The target is a peptidyl-tRNA hydrolase from Basidiomycota: MADGTASTSTSTSTPAPSTEQQPLVMQIIVDRELVKQPGWTRGPLMAQSAHAALAACHISSTSPNTTAYLGPENLAHMHKIVLQTPSDNGKTTLTALSERLAQARKEWEATREGEEVPLHYLWIEQPENIPTCLALAPNRKPPAVKKILNKCSLLRD

The starting design is an 89-residue minibinder: SKELEELIEETKNIKDKAEAVLENAEETHERIPSKKYPRIYKELEAAIRELKEMLRTGDFTEEDVERMMDRVGDIRDEYINAKIRGPDN

Structure prediction before any mutation:
Amino acid sequence: MADGTASTSTSTSTPAPSTEQQPLVMQIIVDRELVKQPGWTRGPLMAQSAHAALAACHISSTSPNTTAYLGPENLAHMHKIVLQTPSDNGKTTLTALSERLAQARKEWEATREGEEVPLHYLWIEQPENIPTCLALAPNRKPPAVKKILNKCSLLRD
Amino acid sequence: SKELEELIEETKNIKDKAEAVLENAEETHERIPSKKYPRIYKELEAAIRELKEMLRTGDFTEEDVERMMDRVGDIRDEYINAKIRGPDN
């Protein structure tokens, strides 16, 4: 508390917003093959994405990213990107993506250095017991996430 | 005979990956408004042309496919970020 004349100064002002800081986004990944099936129409698919996104926010409640994403100043934005699994004859599944994301999170947790690799939630729909949708908790797309999600494409329609 | 079957399957897998990257690029291209983001749109068209040429000639490696996957992903990320922040000017 006592400071003398210390020029600790920090002179600084609040830093200006940086164009280099990545925006907070949630990524939602849907199974490309599931969306083609007749029983999986738009309503049920929308519910799957809501399940996954809510669960991802719930399990990440201690993350500053989730707090900021859900904060009152961001309620009008809450950007989400909806992707689909790649067109590779089912070789890259939601479960496989979840495993890679979990490994990347585990590696980040070991040091907690750099941008947070988010938790995620893989929604398993009952009674069918089918992985339908995966949502990442709010994040600024750390390199490990970017690398994993480069395989996916934007969902059309 | 077994070794030949594995080589054929591996070659098919690499081609399938390249086709998936091209489909990713085309799906992304459909989402980008060319009037608002003309530079990003043109960058993606160049990537699509390269992917189509790779597939036409068949003369590419898995490393080429990975490079193009990263390039398409970078362009997609550039578009997403520009959309969130608004176009320059």
């Amino acid at each position: 508390m006592a400071d003398g004349t210390a020029s600790t100064s920090t002179s600084t002002s609040t830093p200006a917003p940086s164009t280099e800081q990545q925006p907070l986004v949630m990524q939602i990944i849907v199974d490309r093959e599931l969306v083609k099936q007749p029983g999986w129409t738009r309503g049920p698919l929308m519910a799957q994405s809501a399940h996954a996104a809510l669960a991802a926010c719930h399990i990440s409640s201690t993350s500053p990213n989730t707090t900021a994403y859900l904060g009152p100043e961001n309620l009008a934005h809450m950007h989400k990107i909806v992707l689909q699994t790649p067109s590779d004859n089912g070789k890259t599944t939601l479960t496989a993506l979840s495993e890679r994301l979990a490994q990347a999170r585990k590696e980040w947790e070991a040091t907690r250095e750099g941008e947070e690799v988010p938790l995620h939630y893989l929604w398993i729909e009952q009674p069918e017991n089918i992985p339908t949708c995966l949502a990442l908790a709010p994040n600024r797309k750390p390199p490990a996430v970017k690398k994993i999600l480069n395989k996916c494409s934007l969902l059309r329609d | 005979s077994k070794e030949l079957e594995e080589l054929i399957e591996e070659t098919k897998n690499i081609k399938d990956k390249a086709e998936a990257v091209l489909e990713n690029a085309e799906e992304t291209h459909e989402r980008i408004p060319s009037k608002k983001y003309p530079r990003i749109y043109k960058e993606l068209e160049a990537a699509i042309r390269e992917l189509k040429e790779m597939l036409r000639t068949g003369d590419f490696t898995e490393e080429d496919v990975e490079r193009m996957m990263d390039r398409v992903g970078d362009i997609r990320d550039e578009y997403i970020n520009a959309k969130i922040r608004g176009p320059d000017n």

The binder meets the target with its first and third helices. The site is rich in positive charge, from target R32, K91, K141, K146, K151 and R156. It also offers exposed backbone from L149 to L155 and nonpolar side chains at P23, I81 and L154. All structures and binding effects described here are computed, not measured. Mutations are always in the binder, and each mutant is built from and compared with the current lead, the best design so far.

What happens when A20N and M69E are made together? A20, in helix 1, only grazes target S87, while M69, in helix 3, rests against target N150 and K151.

Predicted affinity is far higher, and this mutant becomes the current lead. N20 lies against target P86 and S87 and hydrogen-bonds to the backbone of S87 and K151. E69 keeps the methionine's packing and adds a salt bridge to K151. Meanwhile, binder E27 trades its salt bridge with target R32 for one with R156. Either mutation could explain the gain.

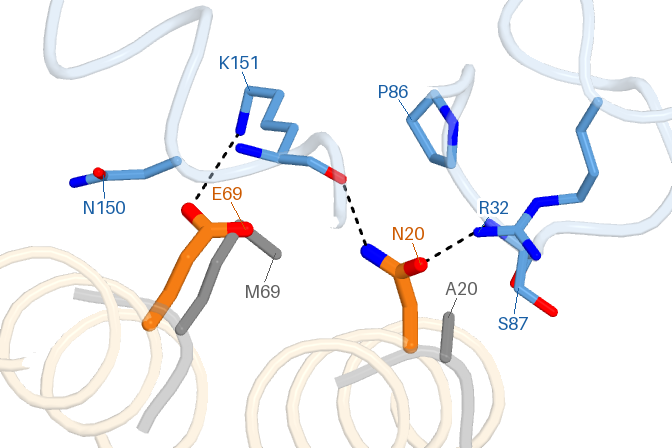
A20N and M69E near target R32, P86, S87, N150 and K151, with old side chains gray, new ones orange and target residues blue. These views use one predicted model apiece and draw its polar contacts as dashes; some don't hold up in repeat predictions, and the text doesn't count them.

How does N13D fare? N13, in helix 1, hydrogen-bonds to target K91.

Predicted affinity is about the same, so the lead stays. D13 forms a salt bridge with K91, perhaps just exchanging one polar interaction for another of similar worth.

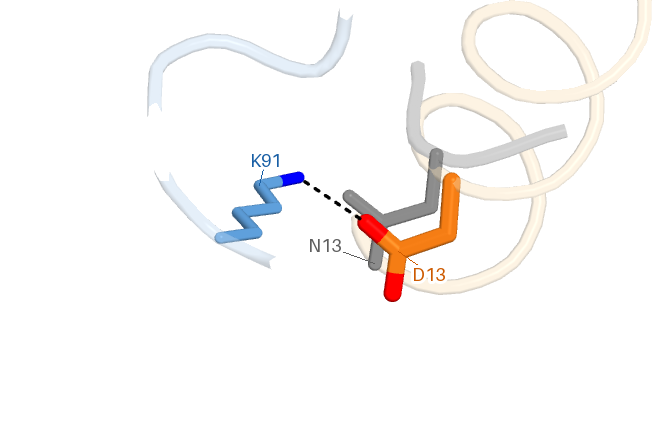
N13D beside target K91.

What about the reverse swap, D77N, in helix 3? D77 lies against target K141 and forms salt bridges with K141 and K146.

This mutant underperforms by a wide margin in silico, and no reliable bound arrangement emerges. Asparagine is nearly the same size as aspartate but neutral, so the negative charge between these lysines is probably what matters.

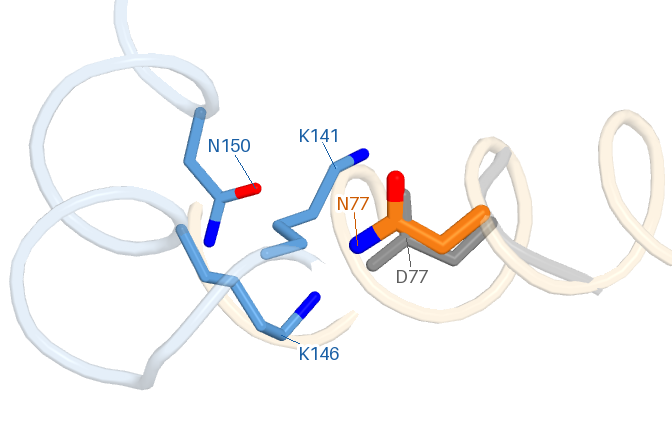
D77N overlaid on the lead's pose, near target K141, K146 and N150.

What does E69L do? E69 packs against target N150 and K151 and pairs with the lysine's charge.

Predicted affinity is lower. Leucine keeps the packing but cannot form the salt bridge, and binder N20 loses its hydrogen bond to the target S87 backbone. The glutamate's charge seems to contribute something that nonpolar contact does not replace.

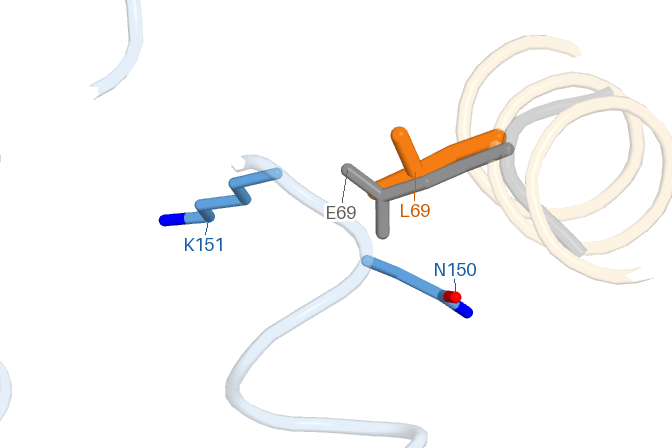
E69L beside target N150 and K151.

How do E69D and I84M work together? E69 has its salt bridge to target K151, and I84, late in helix 3, sits against target P23 and H79.

The pair badly underperforms in silico and yields no trustworthy pose. Aspartate may be too short to reach K151, or flexible methionine may fit less well than isoleucine; their effects cannot be separated.

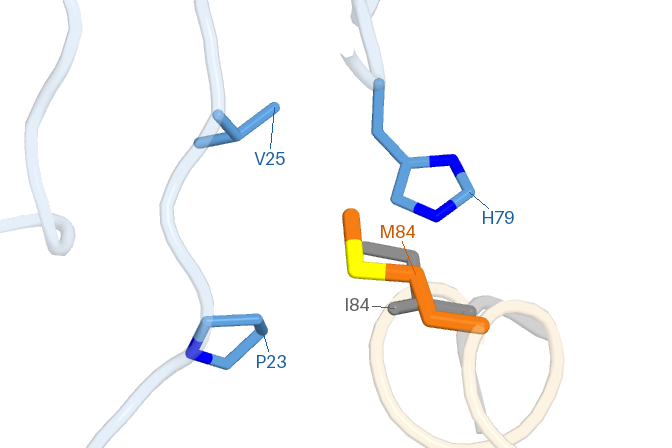
I84M near target P23, V25 and H79.

What follows from E23Q with R76Q? E23, in helix 1, pairs with target R32 and hydrogen-bonds to S87. R76, in helix 3, hydrogen-bonds to the backbone of target L149 and C152 and leans on L154.

Predicted affinity drops. Q23 keeps the bond to S87 but loses the salt bridge. Q76 still touches L154 and bonds to its backbone, giving up L149 and C152. Either loss could be responsible.

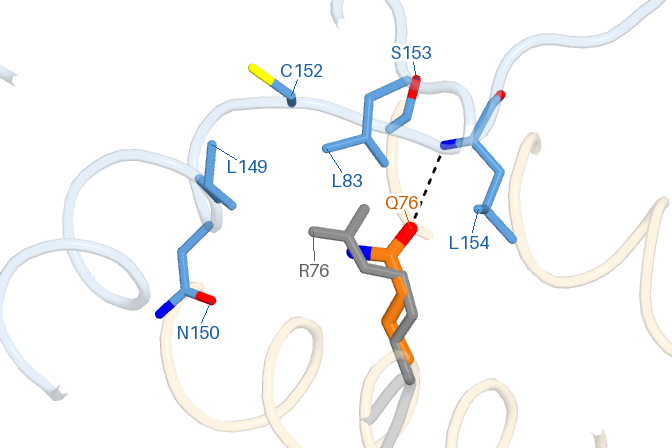
R76Q near target L83, L149, C152 and L154.

What if E69I is combined with I80V? E69 engages target N150 and K151, while I80, in helix 3, packs against target I81.

This mutant underperforms in silico. I69 touches only N150, whereas V80 still reaches I81. Losing the K151 salt bridge is a plausible cause, as with leucine, though the smaller valine may also contribute.

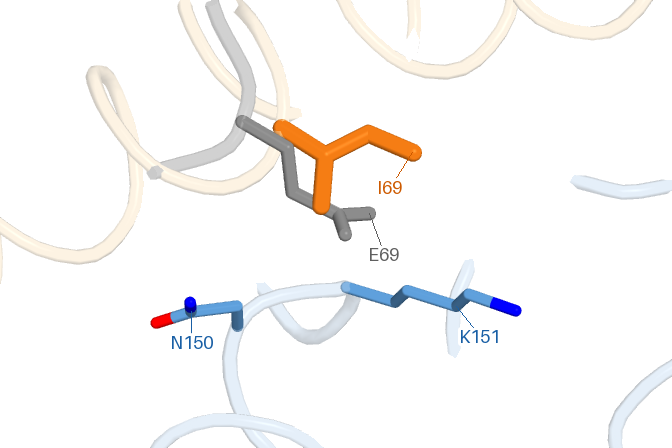
E69I beside target N150 and K151.

Where does E27I take the design? In the current lead, E27 of helix 1 lies against target R156 and forms a salt bridge with it.

The mutant outperforms in silico and becomes the current lead. I27 packs against target L154 as well as R156, and binder R31 gains a salt bridge to target D157. Covering the leucine and the nonpolar stem of the arginine apparently outweighs the lost charge pair.

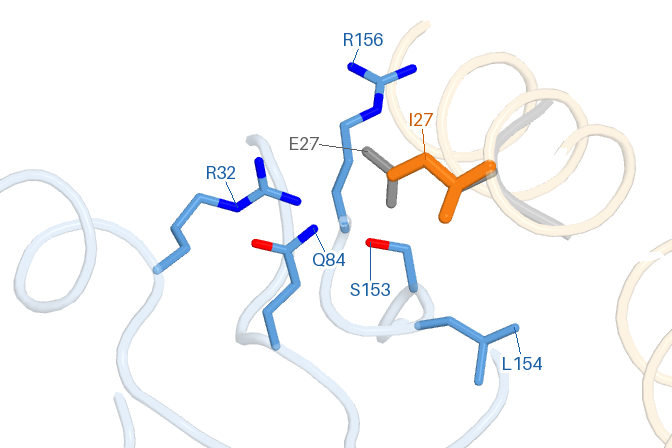
E27I near target R32, Q84, S153, L154 and R156.

What comes of I27Y with R76V? I27 contacts target L154 and R156, and R76 contacts target L154 and the backbone of L149 and C152.

Predicted affinity is far lower. Y27 spreads over L154, L155 and R156 and bonds to the R156 backbone, but V76 merely brushes L154. Binder R31 also loses its hold on target L154 and L155. The missing arginine bonds, crowding by the tyrosine, or both may be to blame.

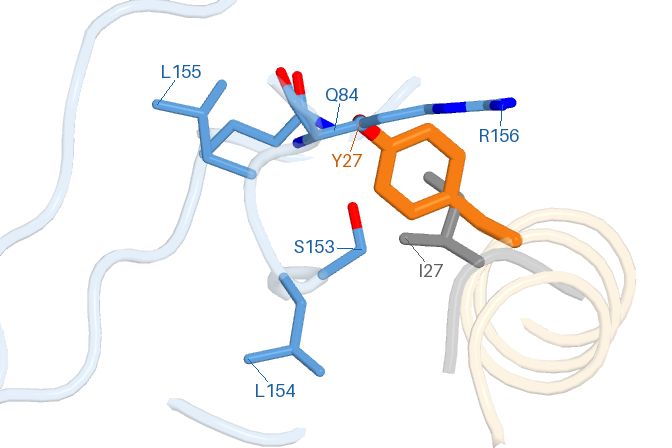
I27Y near target Q84, S153, L154, L155 and R156.

How does the design respond to R31Q? R31, in helix 1, rests on target L154, hydrogen-bonds to the L155 backbone and pairs with D157.

The mutant performs about equally in silico and is not kept. Q31 preserves the packing and the backbone bond, suggesting that the salt bridge to D157 adds little.

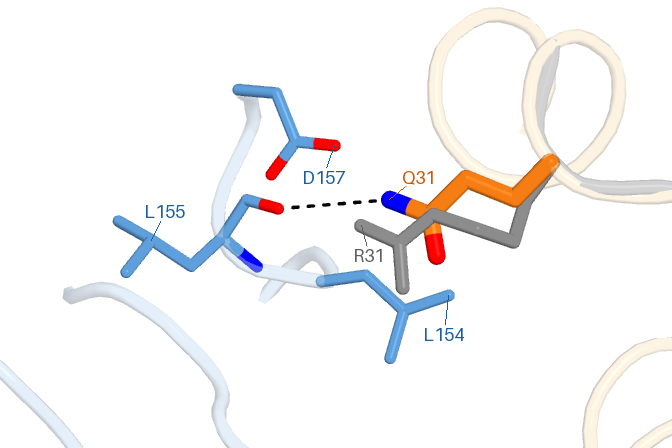
R31Q beside target L154, L155 and D157.

What is the effect of N20H plus D77Q? N20 packs on target P86 and S87 and bonds to the backbone of S87 and K151, while D77 pairs with target K141 and K146.

Predicted affinity falls steeply, and the binder finds no convincing pose. Removing the charge at 77 could suffice, judging by D77N, so the histidine's own effect remains unknown.

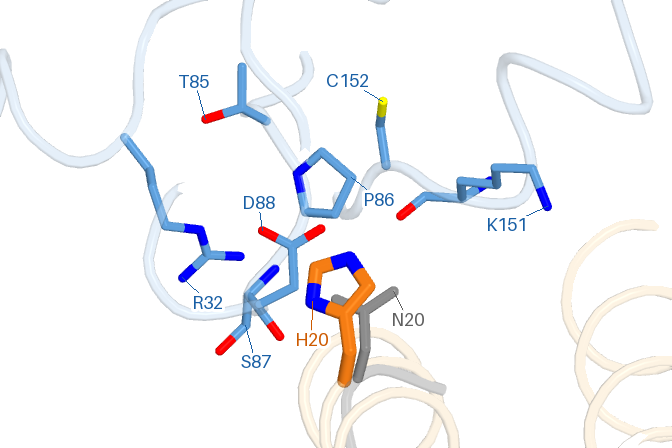
N20H overlaid on the lead's pose, near target P86, S87, D88 and K151.

What does N81A change? N81, in helix 3, hydrogen-bonds to target Q22 and lies against P23.

Predicted affinity holds roughly steady, and the lead is retained. Alanine loses the bond and scarcely reaches P23, so these contacts appear dispensable.

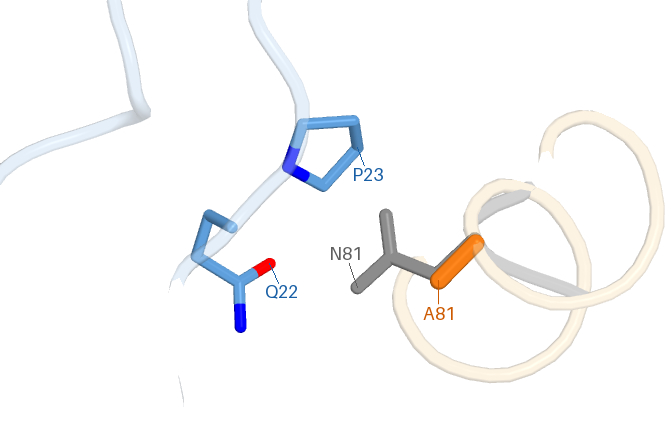
N81A beside target Q22 and P23.

How about N20Y together with E23Q? N20 sits against target P86 and S87, bonding to the backbone of S87 and K151, and E23 pairs with target R32.

The combination underperforms in silico. Y20 lies against target S87 and D88 without the backbone bonds, and Q23 bonds to S87 instead of pairing with R32. The ring may be too bulky here, but the lost charge is an equally possible cause.

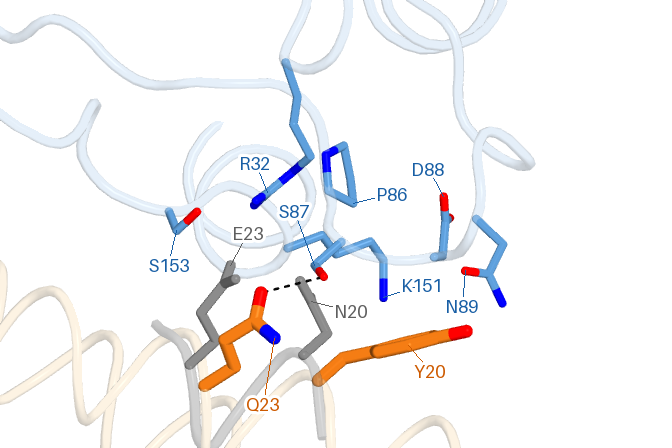
N20Y and E23Q near target R32, P86, S87, D88 and K151.

What results from I27S with R76N? I27 covers target L154 and R156, and R76 reaches target L154 and the backbone of L149 and C152.

Predicted affinity is lower. S27 touches only R156, and N76 makes no lasting contact with the target. Both side chains seem too short for their predecessors' roles, though their shares of the loss are unknown.

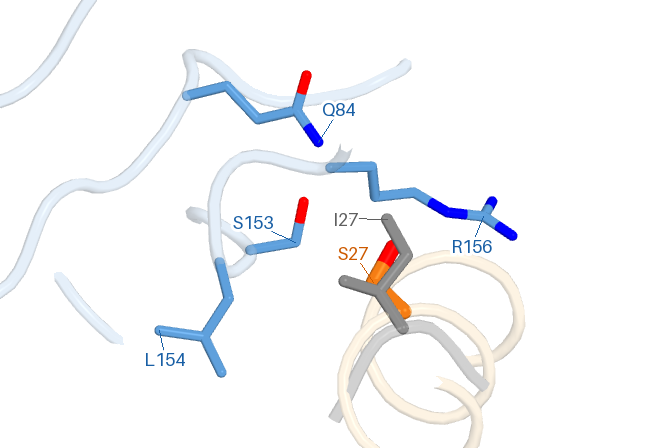
I27S near target Q84, S153, L154 and R156.

How does I80L compare? I80 makes a nonpolar contact with target I81.

The mutant is about level in silico, so isoleucine stays. Leucine packs against the same residue, suggesting that this spot accepts either shape.

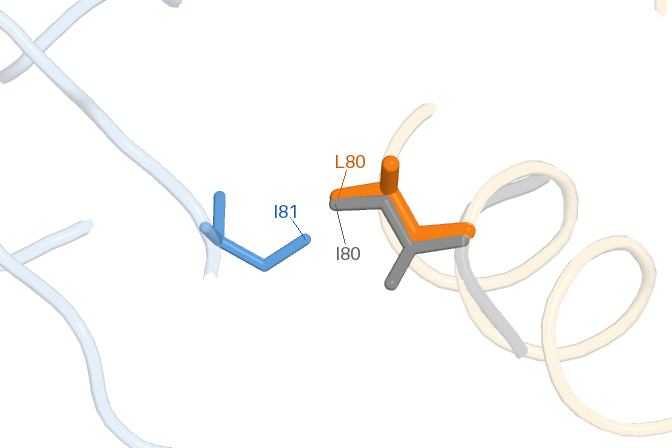
I80L beside target I81.

What happens with D70P? In the current lead, D70 of helix 3 only skims target N150.

Predicted affinity is far lower, with no dependable pose. So faint a contact hardly explains this. Proline lacks the backbone NH that a helix needs, and it probably distorts the segment carrying binder E69, R76 and D77.

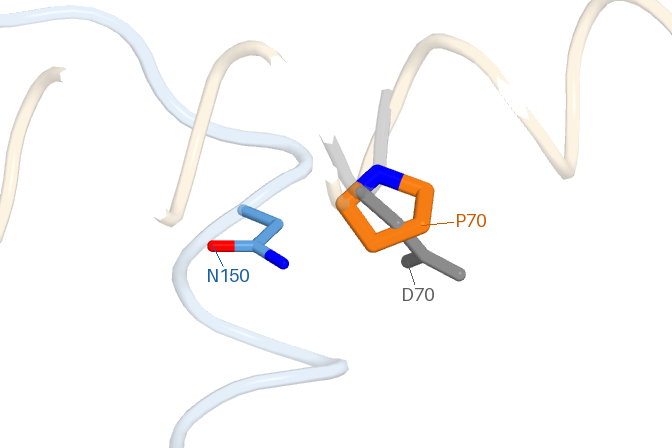
D70P overlaid on the lead's pose, beside target N150.

The best design overall carries A20N, E27I and M69E. It has a confidently modelled interface and far outperforms the starting design in silico: SKELEELIEETKNIKDKAENVLENAEITHERIPSKKYPRIYKELEAAIRELKEMLRTGDFTEEDVERMEDRVGDIRDEYINAKIRGPDN

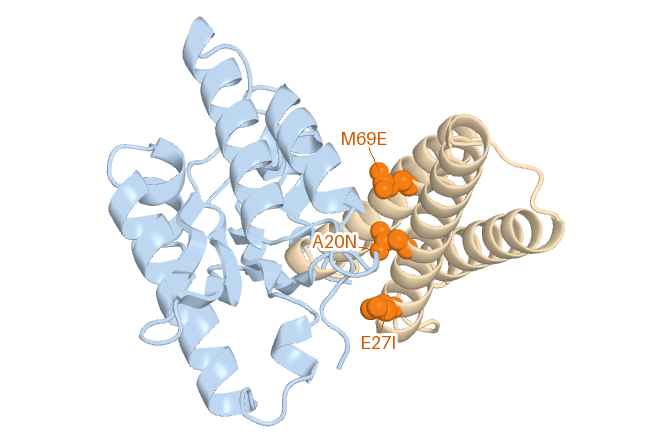
The final complex, with the target pale blue, the binder pale orange and side chains that differ from the start shown as orange spheres.

The predictions favor a binder that meets this target's lysines with well-placed acids. The clearest cases are aspartate at binder position 77, between target K141 and K146, and glutamate at 69, beside target K151. Charge pairs are not equally valuable, however: gaining one at 13 or losing one at 31 makes little difference, and position 27 does better with isoleucine against target L154 and R156.

The favored design also bonds to the target's exposed backbone through binder N20, N24, R31 and R76, pairs binder E23 with target R32, and sets binder I80 against target I81 and binder I84 against target P23 and H79. Support for N20, E23, R76 and I84 is less direct because they change only alongside other mutations, and N24 is untested. Individually, glutamine at 31, leucine at 80 and alanine at 81 are tolerated.

The predictions argue against neutralizing 77, making 69 nonpolar or putting proline into helix 3 at 70. More tentatively, they disfavor shortening R76 and placing bulky rings at 20 or 27.